# Tuning a minibinder against a four-helix bundle protein

The target is a four-helix bundle protein from Flavobacteriaceae, or possibly one domain of it. Its binding site lies on helices and mixes nonpolar side chains with charged ones.

Target sequence: MTSAELEYRLIDFAVGCIKLTKTVVKSFAAEHMSGQLIRSSTSSALNYSESIGASSYRDYINKMQICLKELRESKTNLIIQSKSDFYEDNKATEYLIEEANELVKIFSKSIATSKQNNKKI

Starting minibinder, 66 residues: NPYEPAPDATIEEIEAIFRRLLADSGLSERAQELQRLAFEASAELGDPRRFAADFADDYRRRHLGQ

Structure prediction before any mutation:
Amino acid sequence: MTSAELEYRLIDFAVGCIKLTKTVVKSFAAEHMSGQLIRSSTSSALNYSESIGASSYRDYINKMQICLKELRESKTNLIIQSKSDFYEDNKATEYLIEEANELVKIFSKSIATSKQNNKKI
Amino acid sequence: NPYEPAPDATIEEIEAIFRRLLADSGLSERAQELQRLAFEASAELGDPRRFAADFADDYRRRHLGQ
């Protein structure tokens, strides 16, 4: 998977989260969690996009680590929403949880591989 | 801080600051469009100020210092 394809996948994930929040129940908890989800999901895509143009290994790893942190935050938020009856149908939420889980795995592995390669040099 | 809104800033003033920061961000057009969609969604939820403030804080941390 190319860096461009992964960037698109993160953007699609963030758009999916934004679309999900348009159907959330009107309550303080739902609106608060939805606002946090919008921020974390879009921040993950932003930080990955910036990592593509990173000026150094340290800048690259820092952006990648922030992206991973935001993906983990997004995954946890979606799981909480799924368990809290924010939606009449959890189908979209469950799909996004699975995508977040896959993205966390991709970034965890990519960061570990990059750190191992940097040590060999 | 040129990207920090006044405490009593209107939503229009906050949006203007956000759009200026976004234009200065160095993000691709696709990434900028995503952030605009996120701001609009946050506004529909009733508090675009929190989204804009978090974005501005992230910019400062990334570009102006740790």

At the outset, the binder's second helix lies against target Tyr8, Ile11, Ala14, Glu31, Ser34, Thr42 and Leu46, while its third meets Ile38, Arg39, Leu46 and Glu50. All structures and changes in binding described here are computed, not measured. Each mutant is compared with the parent, meaning the best design so far.

## L37E

Does L37E enhance binding to the target? No, predicted binding is about the same.

Leu37, in the binder's second helix, only grazes target Ile18, and glutamate grazes Val15 and Ile18. The position seems peripheral enough to tolerate a charge. The parent stays.

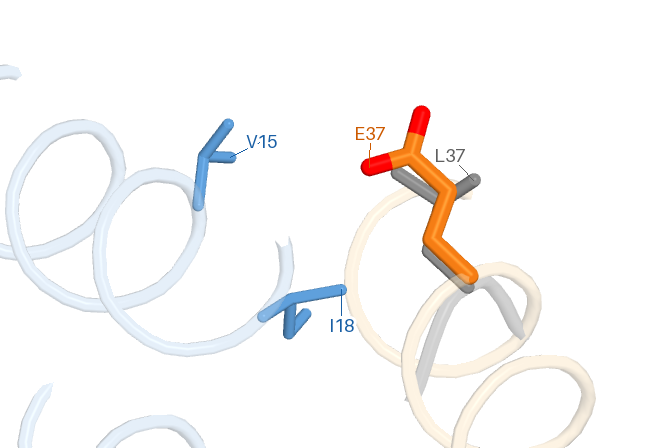
L37E near target Val15 and Ile18, with the old side chain in gray, the new one in orange and target residues in blue. Here and below, any dashes link polar atoms that lie close in one sampled model; the discussion ignores those that don't recur across predictions.

## Q35R

If Q35R were made, would you expect a stronger or weaker binder? Weaker, by prediction.

Gln35, on the same helix, rests against target Leu46. The mutant cannot be placed with confidence, so its contacts are unknown, but a longer, charged side chain may sit poorly beside that leucine. Gln35 is kept.

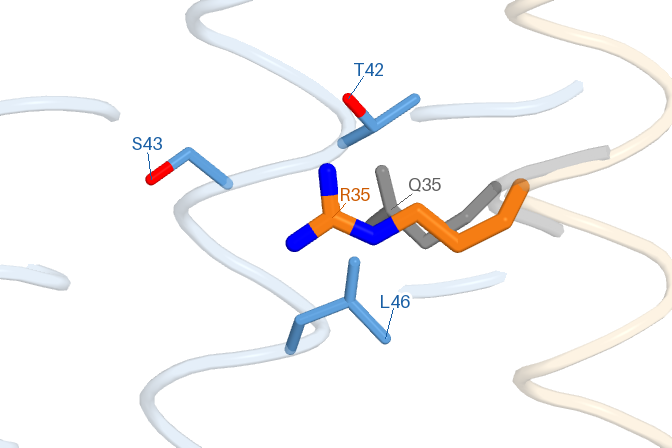
Q35R with target Thr42, Ser43 and Leu46.

## L34F

Does L34F make this a better binder? No, it is predicted to be far worse.

Binder Leu34 nestles among target Ile11, Ala14 and Thr42. Phenylalanine is also hydrophobic, but yields no reliable model of the complex. Its broad, rigid ring probably fails to fit a space that suits leucine, which stays.

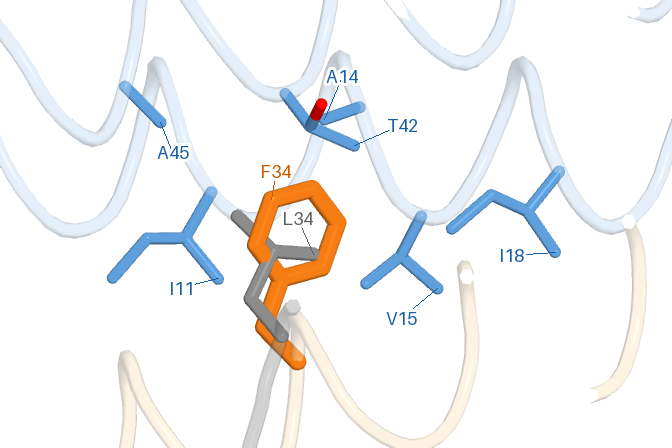
L34F among target Ile11, Ala14, Val15, Ile18, Thr42 and Ala45.

## A41W

Is A41W worth making? Probably not, as binding is predicted to fall.

Ala41, further along the binder's second helix, lightly touches target Ile18 and Ile38. That might look like a gap to fill, yet with tryptophan the binding arrangement becomes uncertain. There may be less room than the light contact suggests, and the mutation is dropped.

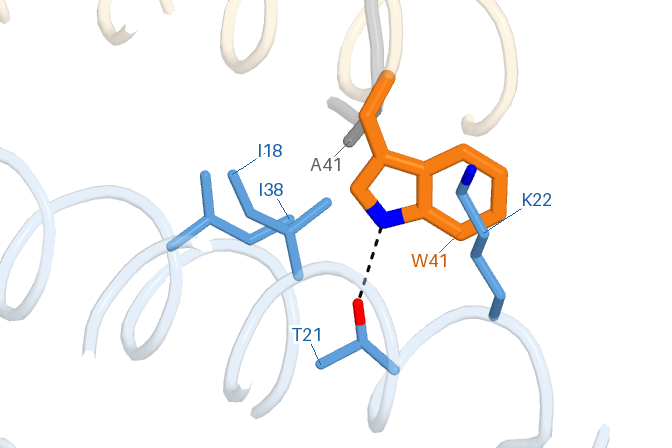
A41W with target Ile18, Thr21, Lys22 and Ile38.

## A41F

Does A41F enhance binding? No, predicted binding drops steeply.

This mutant also lacks a dependable placement. Both rings may crowd the target isoleucines that alanine just reaches, though size alone cannot explain why the smaller ring fares worse. The binder keeps Ala41.

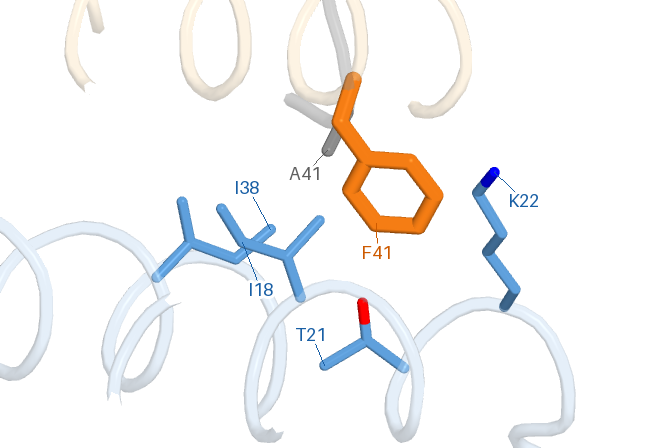
A41F with target Ile18, Thr21, Lys22 and Ile38.

## A38G

Would you expect A38G to give a stronger or weaker binder? Much stronger, according to the prediction.

Ala38, in the binder's second helix, presses on target Thr42, whereas glycine only brushes Ile18, Ile38 and Thr42. New contacts appear on the binder's third helix: Phe51 reaches Thr42, and Arg50 lies against Arg39 despite their shared charge. Glycine usually destabilizes a helix, but losing the methyl group here may let the surfaces settle together. This mutant becomes the parent.

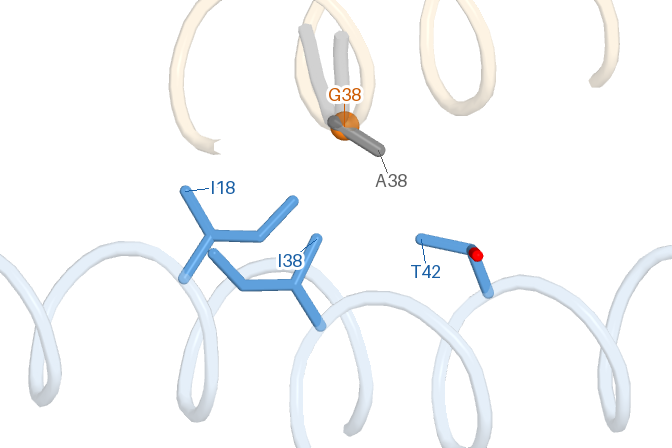
A38G with target Ile18, Ile38 and Thr42.

## F51R

Does F51R improve the binder? No, it is computed to bind far less well.

The ring of binder Phe51 covers target Ile38, Arg39 and Thr42. Arginine lies against Glu31 instead, and the binder shifts. Its Phe55 moves onto Ile38 and Arg39 and its Ala41 onto Ile18, while Leu45 leaves Glu31 and Arg50 leaves Arg39. A positive charge probably cannot replace a nonpolar ring so near the target's arginine. Phe51 remains.

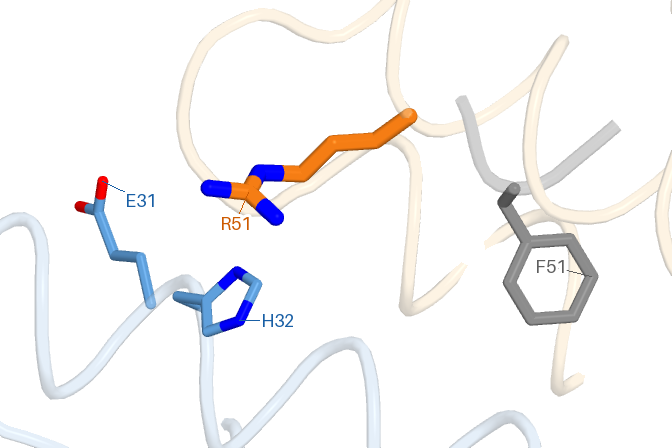
F51R with target Glu31 and His32, the old binder laid onto the new pose.

## L27I

Would L27I be worthwhile? Probably not, since a large loss of binding is predicted.

Leu27 sits in the loop before the binder's second helix and leans on target Leu46. Isoleucine does too, so the contacts do not explain the loss. Branching closer to the backbone might strain the loop. The parent is unchanged.

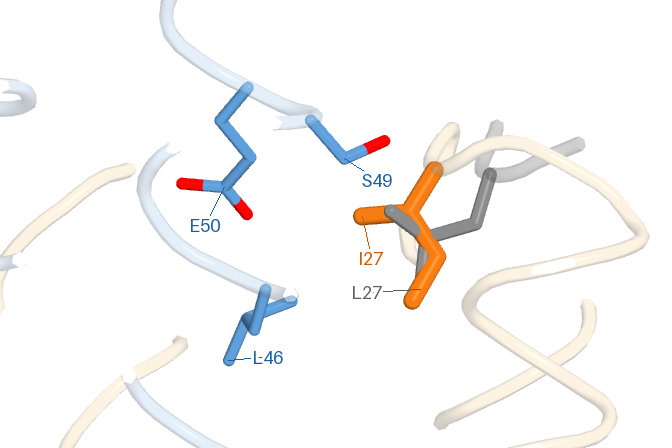
L27I with target Leu46, Ser49 and Glu50.

## S28A

Does S28A strengthen binding? No, it is predicted to weaken it greatly.

Ser28, in the same binder loop, makes only glancing contact with target Glu7, yet the mutant has no trustworthy bound structure. Serine just before a helix often caps it by hydrogen bonding to the backbone, so alanine may remove an internal support. Ser28 is retained.

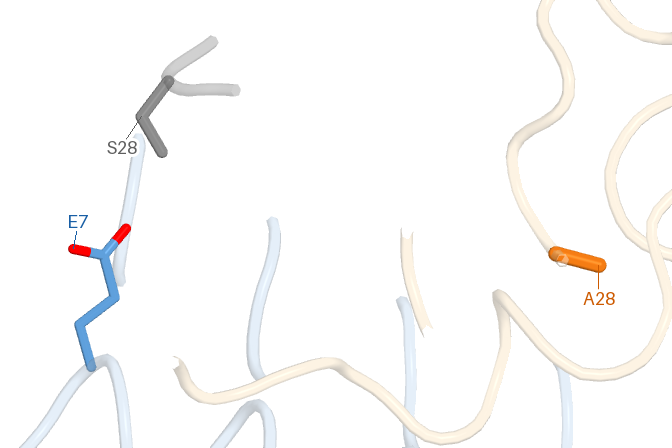
S28A near target Glu7, the mutant laid onto the parent's pose.

## L45D

With L45D, would you expect stronger or weaker binding? Far weaker, in the model.

Leu45, at the end of the binder's second helix, lies against target Glu31 and Ser34. Aspartate forms a salt bridge with Lys26, and its backbone hydrogen bonds to that of Gly35, but it brings a negative charge close to Glu31. Binder Arg50 and Asp54 also lose their packing and salt bridge, respectively, with target Arg39. The losses apparently outweigh the new bonds, and leucine stays.

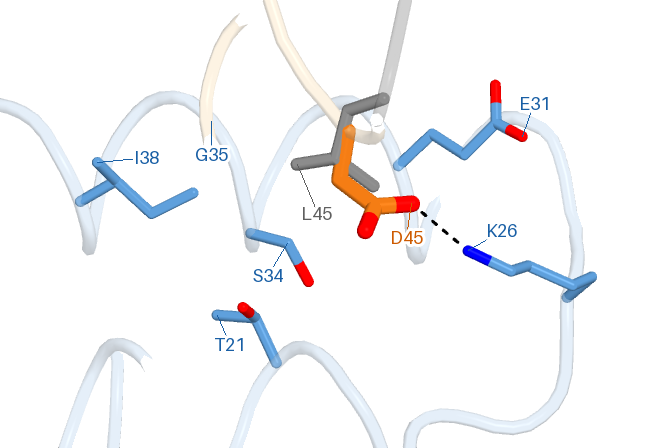
L45D with target Thr21, Lys26, Glu31, Ser34, Gly35 and Ile38.

## S25P

Does S25P make a better binder? No, it is predicted to be much the same.

At this position in the binder's first helix, neither serine nor proline touches the target consistently. Binder Ala41 loses its packing on target Ile38, with little apparent cost. The mutation is not carried forward.

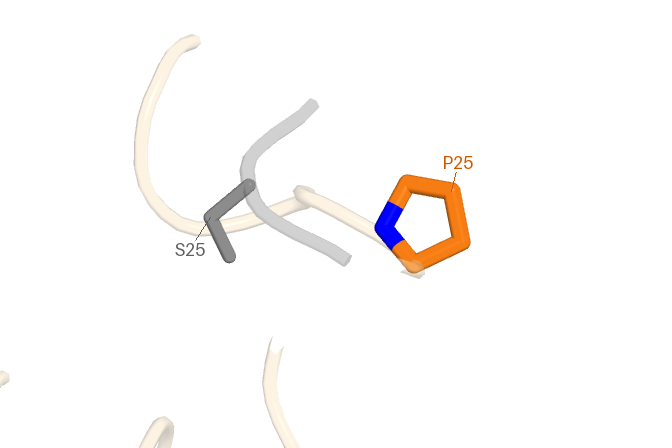
S25P, the old binder laid onto the new pose, with no target residue close enough to draw.

## A31G

Is A31G worth a try? Not for binding, where no real change is expected.

Ala31, early in the binder's second helix, skims target Glu7, Ile11 and Ser49, while glycine skims only Ile11. This methyl group seems neither to help much nor to get in the way. The parent stands.

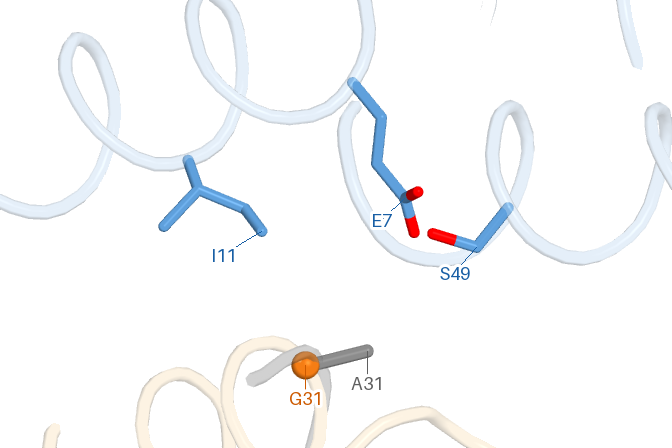
A31G with target Glu7, Ile11 and Ser49.

## S42N

Does S42N enhance binding? No, predicted binding is greatly reduced.

Ser42, in the binder's second helix, just reaches target Ile38. With asparagine, the complex cannot be modelled confidently. A larger polar group may lack both room and hydrogen-bond partners here, so serine is kept.

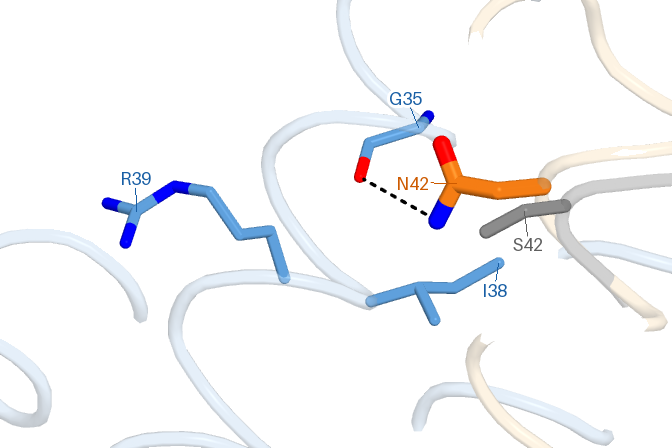
S42N with target Gly35, Ile38 and Arg39.

## D54Y

Should D54Y give a stronger or weaker binder? Neither, as predicted binding is comparable.

Asp54, in the binder's third helix, forms a salt bridge with target Arg39. Tyrosine instead lies against Arg39, Ser43 and Glu70, and hydrogen bonds to Glu70. Binder Asp58 gains a hydrogen bond to Ser43, while Ala41 loses its packing on Ile38. The trade looks roughly even, and Asp54 stays.

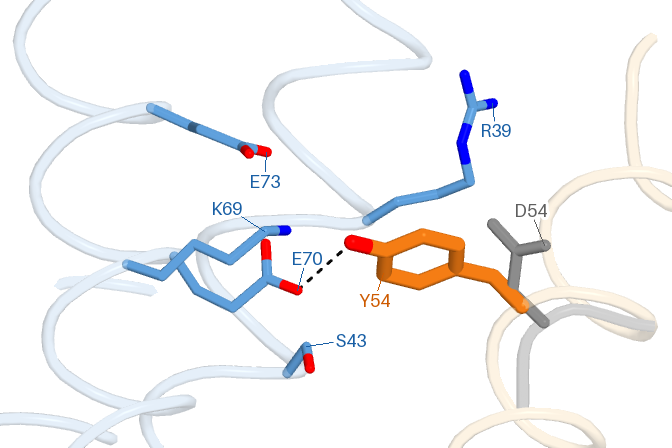
D54Y with target Arg39, Ser43, Lys69, Glu70 and Glu73.

## R30P

Does R30P make this a better binder? Yes, it is predicted to.

Binder Arg30 touches target Tyr8 and Ile11, and proline keeps only the Tyr8 contact, so added contacts cannot explain the gain. Proline is often comfortable in the first turn of a helix. It may stiffen the start of the binder's second helix while resting on the aromatic ring. The new parent carries A38G+R30P.

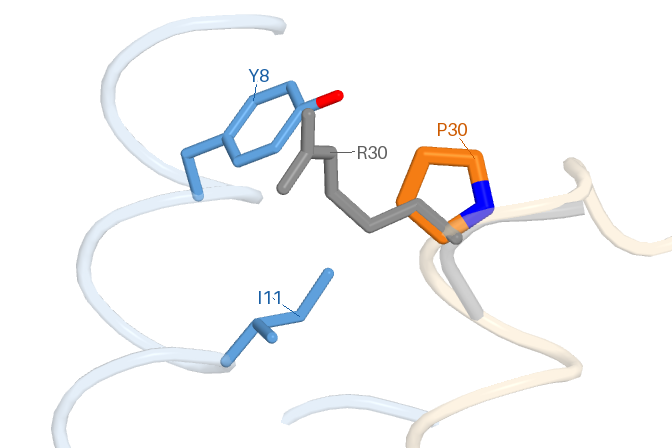
R30P with target Tyr8 and Ile11.

## R62T

Is R62T worth making? Probably, yes: a gain in binding is predicted.

Arg62, late in the binder's third helix, forms a salt bridge with target Glu50, but in the starting design it also lies near the positive Lys63. Threonine packs against both and hydrogen bonds to both. A neutral hydroxyl may suit this pair of opposite charges because it repels neither. R62T joins the parent.

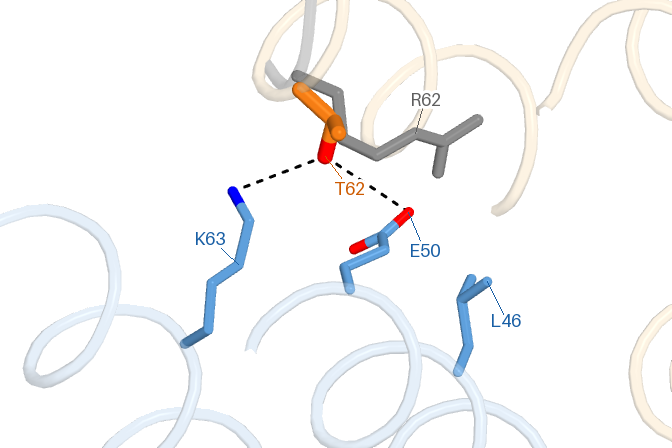
R62T with target Leu46, Glu50 and Lys63.

## A41L

Does A41L enhance binding? No, a large drop is predicted.

In this parent, binder Ala41 sits against target Ile38. Leucine, like the aromatic side chains before it, leaves the binder's placement uncertain. The likely obstacle is therefore bulk beyond a methyl group, whether or not it is a ring. Alanine remains.

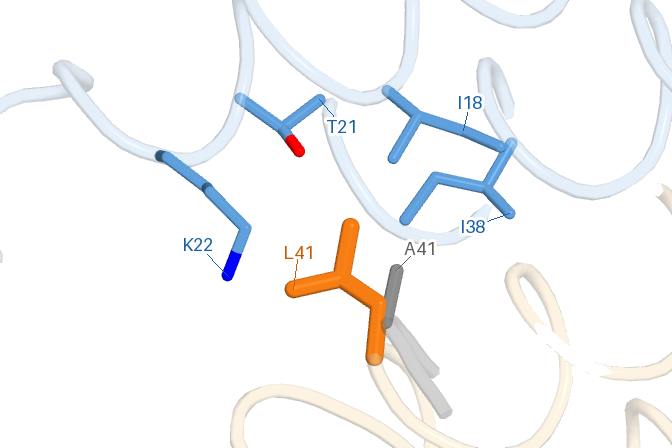
A41L with target Ile18, Thr21, Lys22 and Ile38.

## The resulting design

The best design is A38G+R30P+R62T. It is predicted to bind far better than the starting design, and its interface is modelled with confidence.

Final sequence: NPYEPAPDATIEEIEAIFRRLLADSGLSEPAQELQRLGFEASAELGDPRRFAADFADDYRRTHLGQ

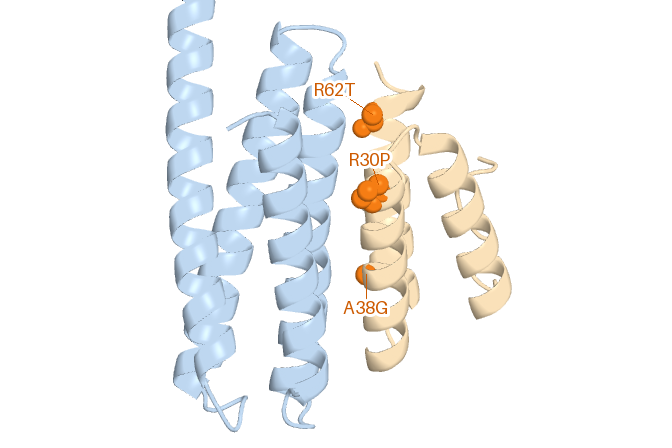
The whole final complex, with the target in pale blue, the binder in pale orange and the side chains that differ from the start as orange spheres.

## What this target wants from a binder

The predictions favor well-fitted nonpolar side chains at the heart of the interface. Binder Leu34 sits on target Ile11, Ala14 and Thr42, Phe51 on Ile38 and Thr42, and Leu45 on Glu31 and Ser34. Binder Leu27, Gln35 and Phe55 gather around target Leu46, with Gln35 also hydrogen bonding to the backbone of Thr42.

Where the binder's second helix passes target Ile18, Ile38 and Thr42, they favor small residues: Gly38, Ala41 and Ser42. Near the start of that helix, they favor Ser28 and a proline at 30, facing target Tyr8.

Toward the edges, a neutral Thr62 is preferred to arginine beside target Glu50 and Lys63. Binder Glu44 and Asp54 form salt bridges with target Lys22 and Arg39, although tyrosine serves about as well at 54. Binder positions 25, 31 and 37 tolerate the substitutions tried.

The predictions argue against added bulk at binder positions 34, 41 and 42, arginine at 35 or 51, aspartate at 45, and even the mild-looking L27I and S28A. On this target, they favor a close fit over larger side chains or extra charges.